Client: How does a small binder grip a helical surface where flexible, oily methionines lie among glycines, threonines and charged side chains? That is the problem posed by this target, a DUF2164 domain-containing protein from Oceanospirillaceae.

The target sequence, possibly one domain of the protein, is: MAAASVEIKLSEQAAKLFADYERYTNVTAEVYINELVDKTLPTLQAMVSAFEECQDNPDAVMEVFGRKMGEMMLEQKQAQQEASESH

The starting design, a 72-residue minibinder, is: DSEEEGELLRMARRALRRVKEISGDPAIEEAMRKLEEIARETPFPKKTPEGILKVLKILHDLLSEIQIARNQ

This is the structural model for those sequences.
């Protein structure tokens, strides 16, 4: 099991929608939210990595973020192309 | 009004251009257009530590929106 967890305080509307969605689909709010997080992880990773590379040089963070984000998107595109052309 | 207003805007434009150049992904042009729309609708942050974080958040949101919309 992953050791990390975060408590999220949902609005009343969101809580009701998640509960209803779970009733119809068997998808919990936890699974739903984690899937959204997973879709944004490449961007978050690029940003965190840019901060780590630049440390105390904030002028460089934005440029490094652009490079790292571009690299990650390229990797995703190549992996998707390989899956599509399995021949 | 173009001299000192947009140092962070120029940096953000350069960052998105770099993403497009490396990834080869034409969807980045949409993020570039939305950045210009944001800059027209609100005062763009000045180059301070807080302003840099705000612009990084804008870039994060623009690029994440592309990722979510693709469904891979």
């Amino acid at each position: 099991m992953a050791a990390a967890s975060v408590e999220i305080k949902l609005s009343e509307q969101a809580a009701k929608l998640f509960a209803d969605y779970e009733r119809y689909t068997n998808v919990t709010a936890e699974v739903y939210i984690n899937e959204l997080v997973d879709k944004t992880l490449p961007t978050l990773q690029a940003m965190v990595s840019a901060f780590e590379e630049c440390q105390d040089n904030p002028d460089a963070v934005m440029e490094v973020f652009g490079r790292k984000m571009g690299e990650m998107m390229l990797e995703q595109k190549q992996a998707q192309q390989e899956a599509s052309e399995s021949h | 009004d173009s001299e000192e207003e947009g140092e962070l805007l120029r940096m953000a434009r350069r960052a998105l251009r770099r993403v497009k150049e490396i990834s080869g992904d034409p969807a980045i042009e949409e993020a570039m257009r939305k950045l210009e729309e944001i800059a027209r609708e609100t005062p763009f942050p000045k180059k301070t530590p807080e302003g840099i974080l705000k612009v990084l958040k804008i870039l994060h949101d623009l690029l994440s929106e592309i990722q979510i919309a693709r469904n891979q």

Consultant: It has to match both shape and chemistry, covering nonpolar surface without leaving polar groups stranded. Every structure and binding effect we discuss is a computational prediction, not a measurement. Each candidate is built on, and compared with, the best design so far, which we call the template.

Client: Take I52V/L59M, in binder helix 3. Ile52 grazes the target's Pro58, Asp59 and Met62, while Leu59 rests against its Met62 and Phe65.

Consultant: Predicted affinity is essentially unchanged, so the template stays. Val52 has no steady contact, and Met59 keeps leucine's partners. Methionine probably serves as a comparable nonpolar filler.

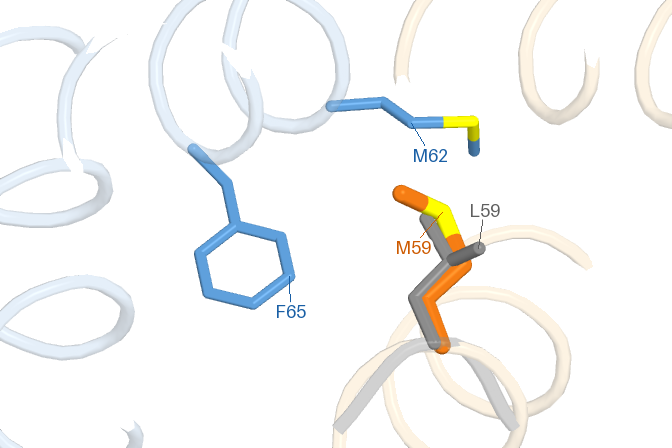
L59M is shown beside target Met62 and Phe65, with the old side chain gray, the new one orange and target residues blue. The close-ups each come from a single predicted structure, whose polar contacts are dashed; the text goes by what most predictions agree on, which may be fewer bonds.

Client: What about S23E/Q72F? Binder Ser23 touches target Gly70 and Met73, and binder Gln72 has no steady partner.

Consultant: The modelled interaction gets weaker. Glu23 meets target Met73 and Leu74 and forms a salt bridge with Lys77, while Phe72 reaches target Leu36 and Lys39. However, binder Gly24 loses its backbone hydrogen bond to Lys77, and binder Asp25 leaves Met73. Disturbing that loop may cost more than the new contacts supply.

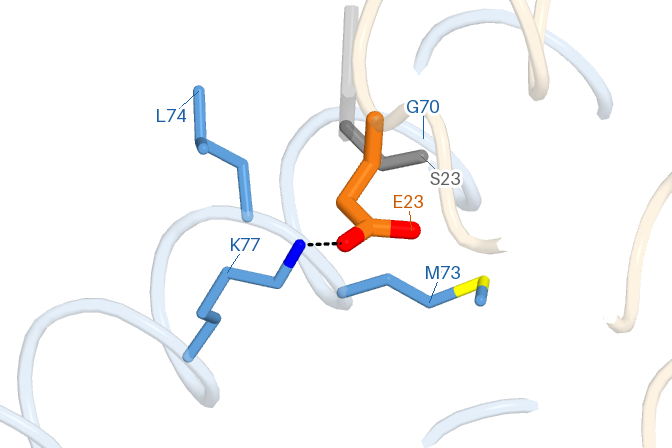
S23E is shown with target Gly70, Met73, Leu74 and Lys77.

Client: In R18S/Q67I, the original Arg18 lies against target Gly66. Gln67 touches target Met69 and hydrogen-bonds to Gln76.

Consultant: Predicted binding stays about the same, and neither substitution is kept. Ser18 only brushes the target, while Ile67 contacts its Met69, Met72 and Met73. The added nonpolar contact may roughly offset the lost hydrogen bond and arginine contact.

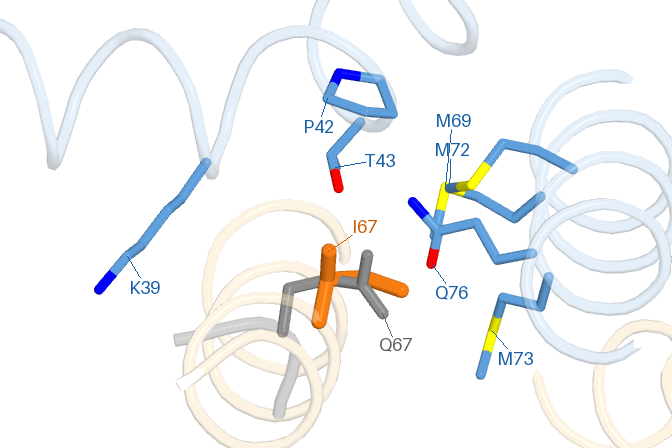
Q67I appears among target residues including Met69, Met72, Met73 and Gln76.

Client: How does I22M/I28T fare? Ile22, in helix 1, covers target Arg67, Gly70 and Glu71. Ile28, in helix 2, touches target Met73.

Consultant: This candidate is expected to be a far weaker binder. It cannot be placed reliably on the target, so there are no new contacts to interpret. The isoleucines may help shape this end of the binder, but their effects cannot be separated.

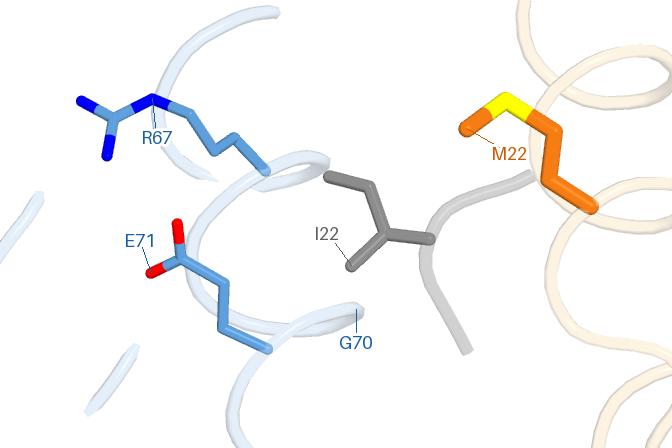
I22M is overlaid on the template's pose beside target Arg67, Gly70 and Glu71.

Client: And I28W/K47N? Ile28 has that Met73 contact, and the binder's loop residue Lys47 forms a salt bridge with target Asp59.

Consultant: Predicted affinity falls sharply. Trp28 reaches target Met69 and Met73, but binder Leu63 loses Met69, and Asn47 hardly reaches Asp59. Crowding by the large ring, loss of the charge pair, or both could be responsible.

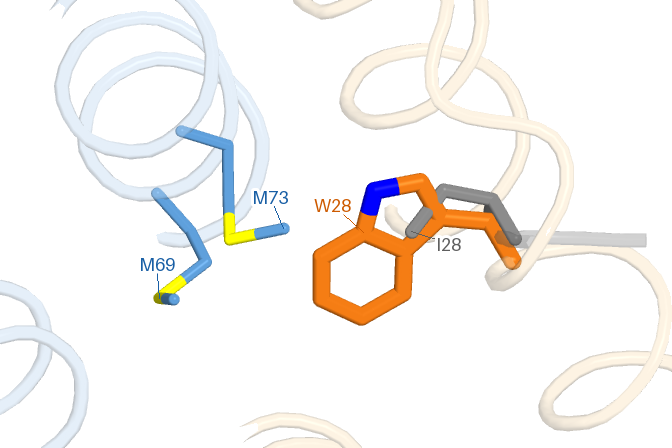
I28W is shown against target Met69 and Met73.

Client: Consider V19N/S64L. Val19, in helix 1, sits against target Gly66, Met69 and Gly70. Ser64, in helix 3, touches target Thr40.

Consultant: The modelled interface is about as good as before, so the template stands. Asn19 keeps the glycines but loses Met69, and Leu64 spans target Thr40 and Thr43. Contacts also shift elsewhere, and the gains and losses may cancel.

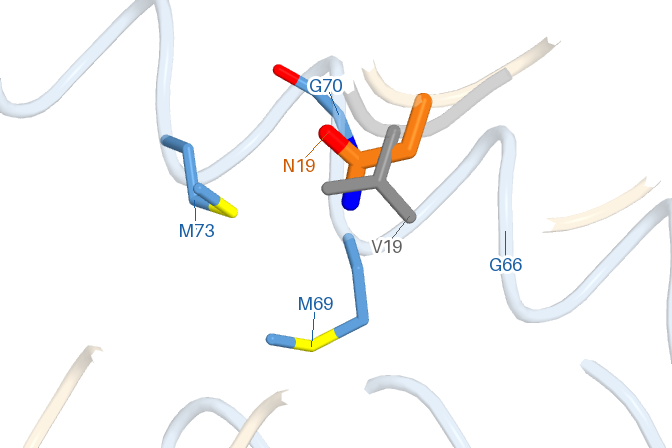
V19N is shown with target Gly66, Met69, Gly70 and Met73.

Client: S23N/D25I changes the end of helix 1 and the following loop. Both original residues touch target Met73, and Ser23 also meets Gly70.

Consultant: Predicted binding is much weaker, and no dependable bound arrangement emerges. Serine and aspartate often stabilize helix ends and turns, so the pair may upset the local backbone, though no contacts are available to confirm that.

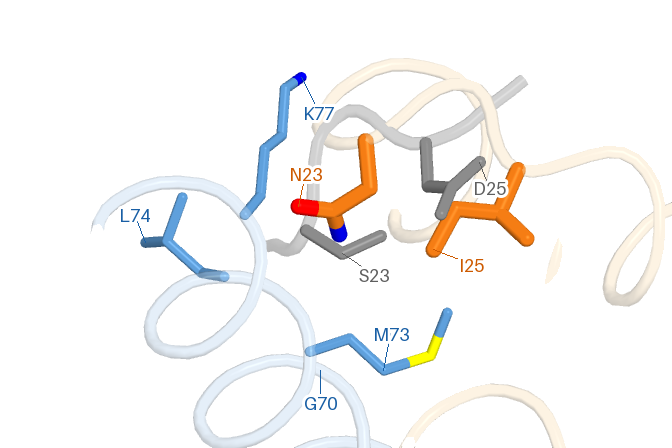
S23N/D25I is laid onto the template's pose near target Gly70, Met73, Leu74 and Lys77.

Client: What happens with G24T/K47H? The Gly24 backbone hydrogen-bonds to target Lys77, and Lys47 pairs with target Asp59.

Consultant: The modelled interface deteriorates severely, leaving the binder's placement uncertain. Threonine may resist a loop shape that glycine allows, and histidine, usually uncharged, is a poor replacement in a salt bridge. Either could account for the result.

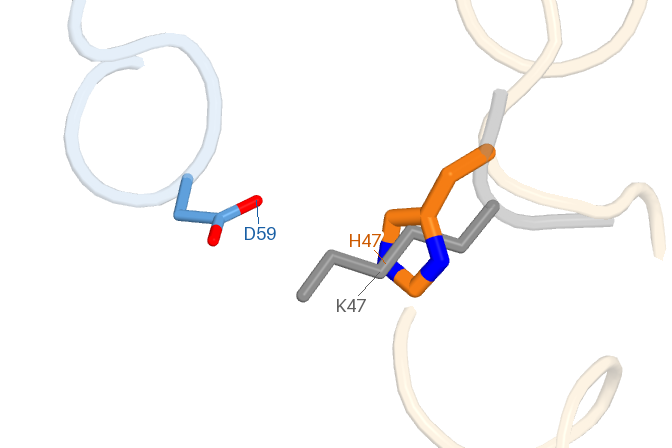
K47H is superimposed on the template's pose next to target Asp59.

Client: With R18D/L56V, Arg18 starts against target Gly66, and Leu56, in helix 3, sits among target Met47, Phe51, Val61 and Met62.

Consultant: Predicted affinity falls. Asp18 scarcely meets Gly66, and Val56 loses Met62 while keeping its other partners. The binder's Gly24 hydrogen bond also disappears. Valine may be too short to fill this nonpolar patch, although aspartate could also destabilize helix 1.

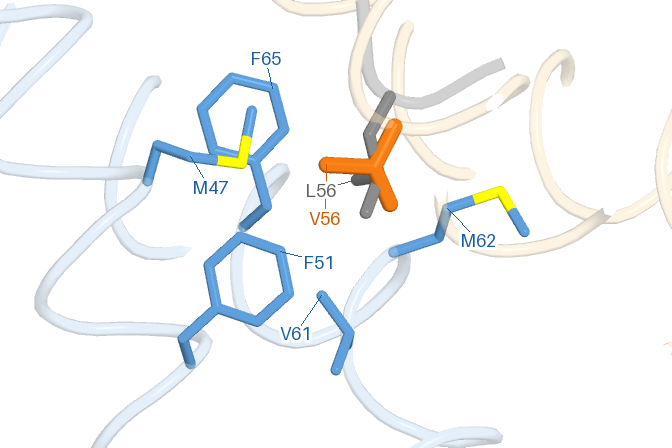
L56V is shown among target Met47, Phe51, Val61, Met62 and Phe65.

Client: What about D25E/Q67W? Asp25 touches target Met73, while Gln67 meets target Met69 and hydrogen-bonds to Gln76.

Consultant: The modelled interaction gets stronger, and this candidate becomes the template. Glu25 retains Met73, and Trp67 spreads across target Pro42, Met72, Met73 and Gln76. Binder Met11, Ser64 and Ile66 also gain contacts. The broad ring plausibly bridges neighboring target helices, but the credit belongs to the pair.

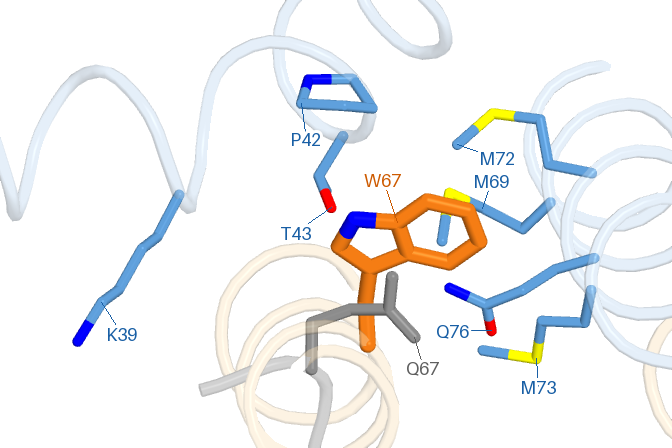
Q67W appears with target residues including Pro42, Met69, Met72, Met73 and Gln76.

Client: Then comes W67Q/N71S. Trp67 covers the patch you just described, and binder Asn71 hydrogen-bonds to target Gln76.

Consultant: Predicted affinity holds roughly level, so the template keeps Trp67 and Asn71. Gln67 recovers its Met69 contact and Gln76 hydrogen bond, while Ser71 touches target Lys39. Tryptophan therefore seems dispensable in this setting, perhaps because glutamine offers another way to engage the site.

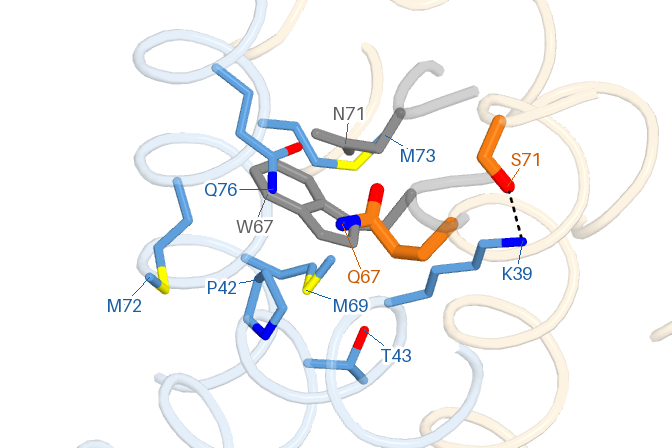
W67Q/N71S is shown near target Lys39, Pro42, Met69, Met72, Met73 and Gln76.

Client: And V55G/W67Q? Val55, in helix 3, leans on target Met62, and Trp67 again starts on target Pro42, Met72, Met73 and Gln76.

Consultant: This one is expected to be a weaker binder. Gly55 has almost no contact with Met62, while Gln67 returns to Met69 and Gln76. Since W67Q is tolerated alongside N71S, glycine is the likelier cause: it removes a nonpolar side chain and tends to loosen helices.

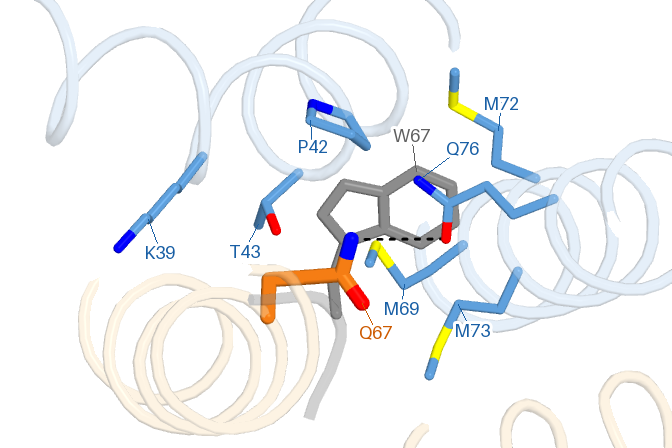
W67Q is drawn with target residues including Pro42, Met69, Met72, Met73 and Gln76.

Client: H60F/R70M also alters helix 3. His60 touches target Thr43, and Arg70 hydrogen-bonds to target Gln76.

Consultant: Predicted affinity rises, and both substitutions enter the template. Phe60 contacts target Thr43, Leu44 and Met47. Met70 lies along target Met73, Gln76 and Lys77, with a backbone hydrogen bond to Gln80. Binder Glu25 also trades its Met73 contact for a salt bridge with Lys77. Broader nonpolar coverage is a likely reason, though neither substitution is tested alone.

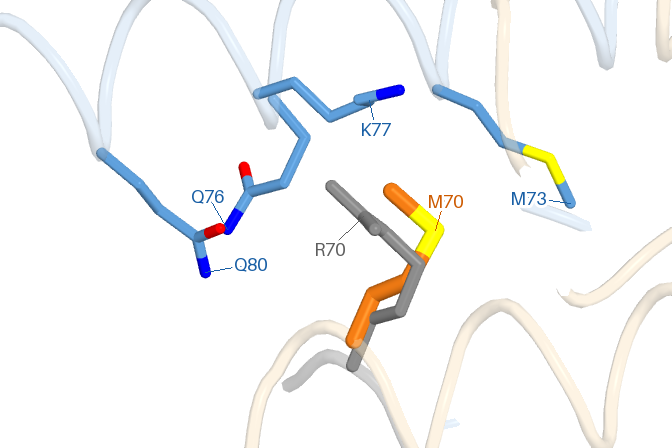
R70M is shown beside target Met73, Gln76, Lys77 and Gln80.

Client: How about V19Y/W67V? Val19 now touches target Gly66 and Met69, and Trp67 still covers target Pro42, Met72, Met73 and Gln76.

Consultant: The modelled interface deteriorates. Tyr19 meets target Met69, Gly70 and Met73, binder Ile28 and Ile66 lose Met73, and Val67 only skims its surroundings. Tyrosine may displace its neighbors, while valine may lack the reach of tryptophan, glutamine or even isoleucine.

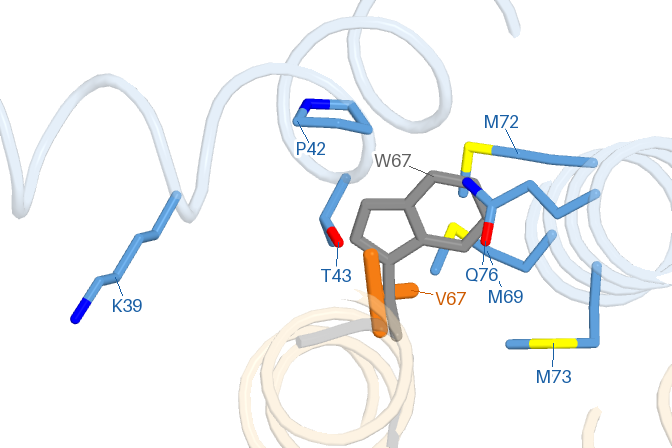
W67V is shown facing target Pro42, Thr43, Met69, Met72, Met73 and Gln76.

Client: In F60Y/M70L, Phe60 starts against target Thr43, Leu44 and Met47. Met70 contacts target Met73, Gln76 and Lys77 and has the backbone bond to Gln80.

Consultant: There is little change in predicted binding, and the template is retained. Tyr60 keeps the ring contacts and adds hydrogen bonds to target Thr40 and the Leu44 backbone. Leu70 keeps only Met73 and Gln80, and the binder's Glu25 salt bridge disappears. The new bonds may simply balance those losses.

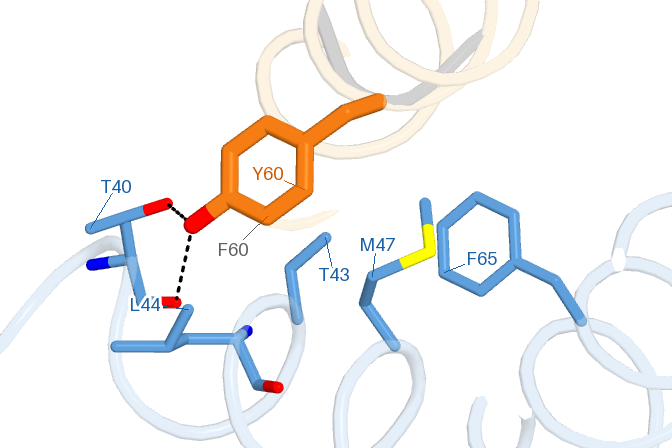
F60Y is shown with target Thr40, Thr43, Leu44, Met47 and Phe65.

Client: What does L8W/F60K do? Leu8, in helix 1, just grazes target Met62, while Phe60 covers target Thr43, Leu44 and Met47.

Consultant: Predicted binding is weaker. Trp8 settles against Met62, but Lys60 gives up phenylalanine's partners and touches target Phe65 instead. Placing a charge in this largely nonpolar patch probably outweighs anything tryptophan adds, though the effects are not isolated.

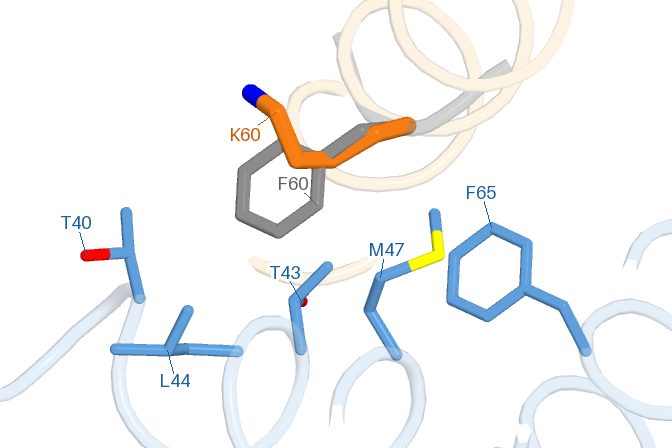
F60K is shown among target Thr40, Thr43, Leu44, Met47 and Phe65.

Client: Which design comes out best overall?

Consultant: The template carrying D25E/H60F/Q67W/R70M. It is expected to be a far stronger binder than the starting design, and its interface is predicted with confidence.

Its sequence is: DSEEEGELLRMARRALRRVKEISGEPAIEEAMRKLEEIARETPFPKKTPEGILKVLKILFDLLSEIWIAMNQ

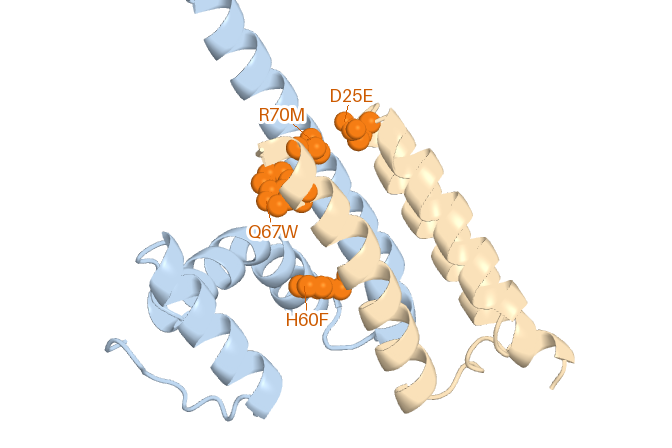
The whole final complex shows the target in pale blue, the binder in pale orange and side chains that differ from the start as orange spheres.

Client: So what does this target want from a binder?

Consultant: The predictions favor a long nonpolar face on helix 3. Binder Leu53, Val55, Leu56, Leu59 and Leu63 cover the target surface around Met47, Phe51, Met62, Phe65 and Met69. Binder position 60 suits phenylalanine or tyrosine. Position 67 suits a side chain with reach, such as tryptophan, though glutamine can serve, and position 70 suits methionine or leucine against target Met73.

Alongside, binder Met11 and Ala15 meet target Met62, while binder Val19 and Ile22 lie over target Gly66 and Gly70, and binder Ile28 touches Met73. Polar contacts complete the favored design, with binder Gly24 and Glu25 engaging target Lys77 and binder Lys47 pairing with target Asp59.

The predictions argue against shrinking binder positions 55 and 56, putting lysine at 60, removing the positive charge at 47, or substantially remodelling positions 22 to 28. Because the substitutions come in pairs, each warning is an inference. A new contact should always be weighed against those it displaces.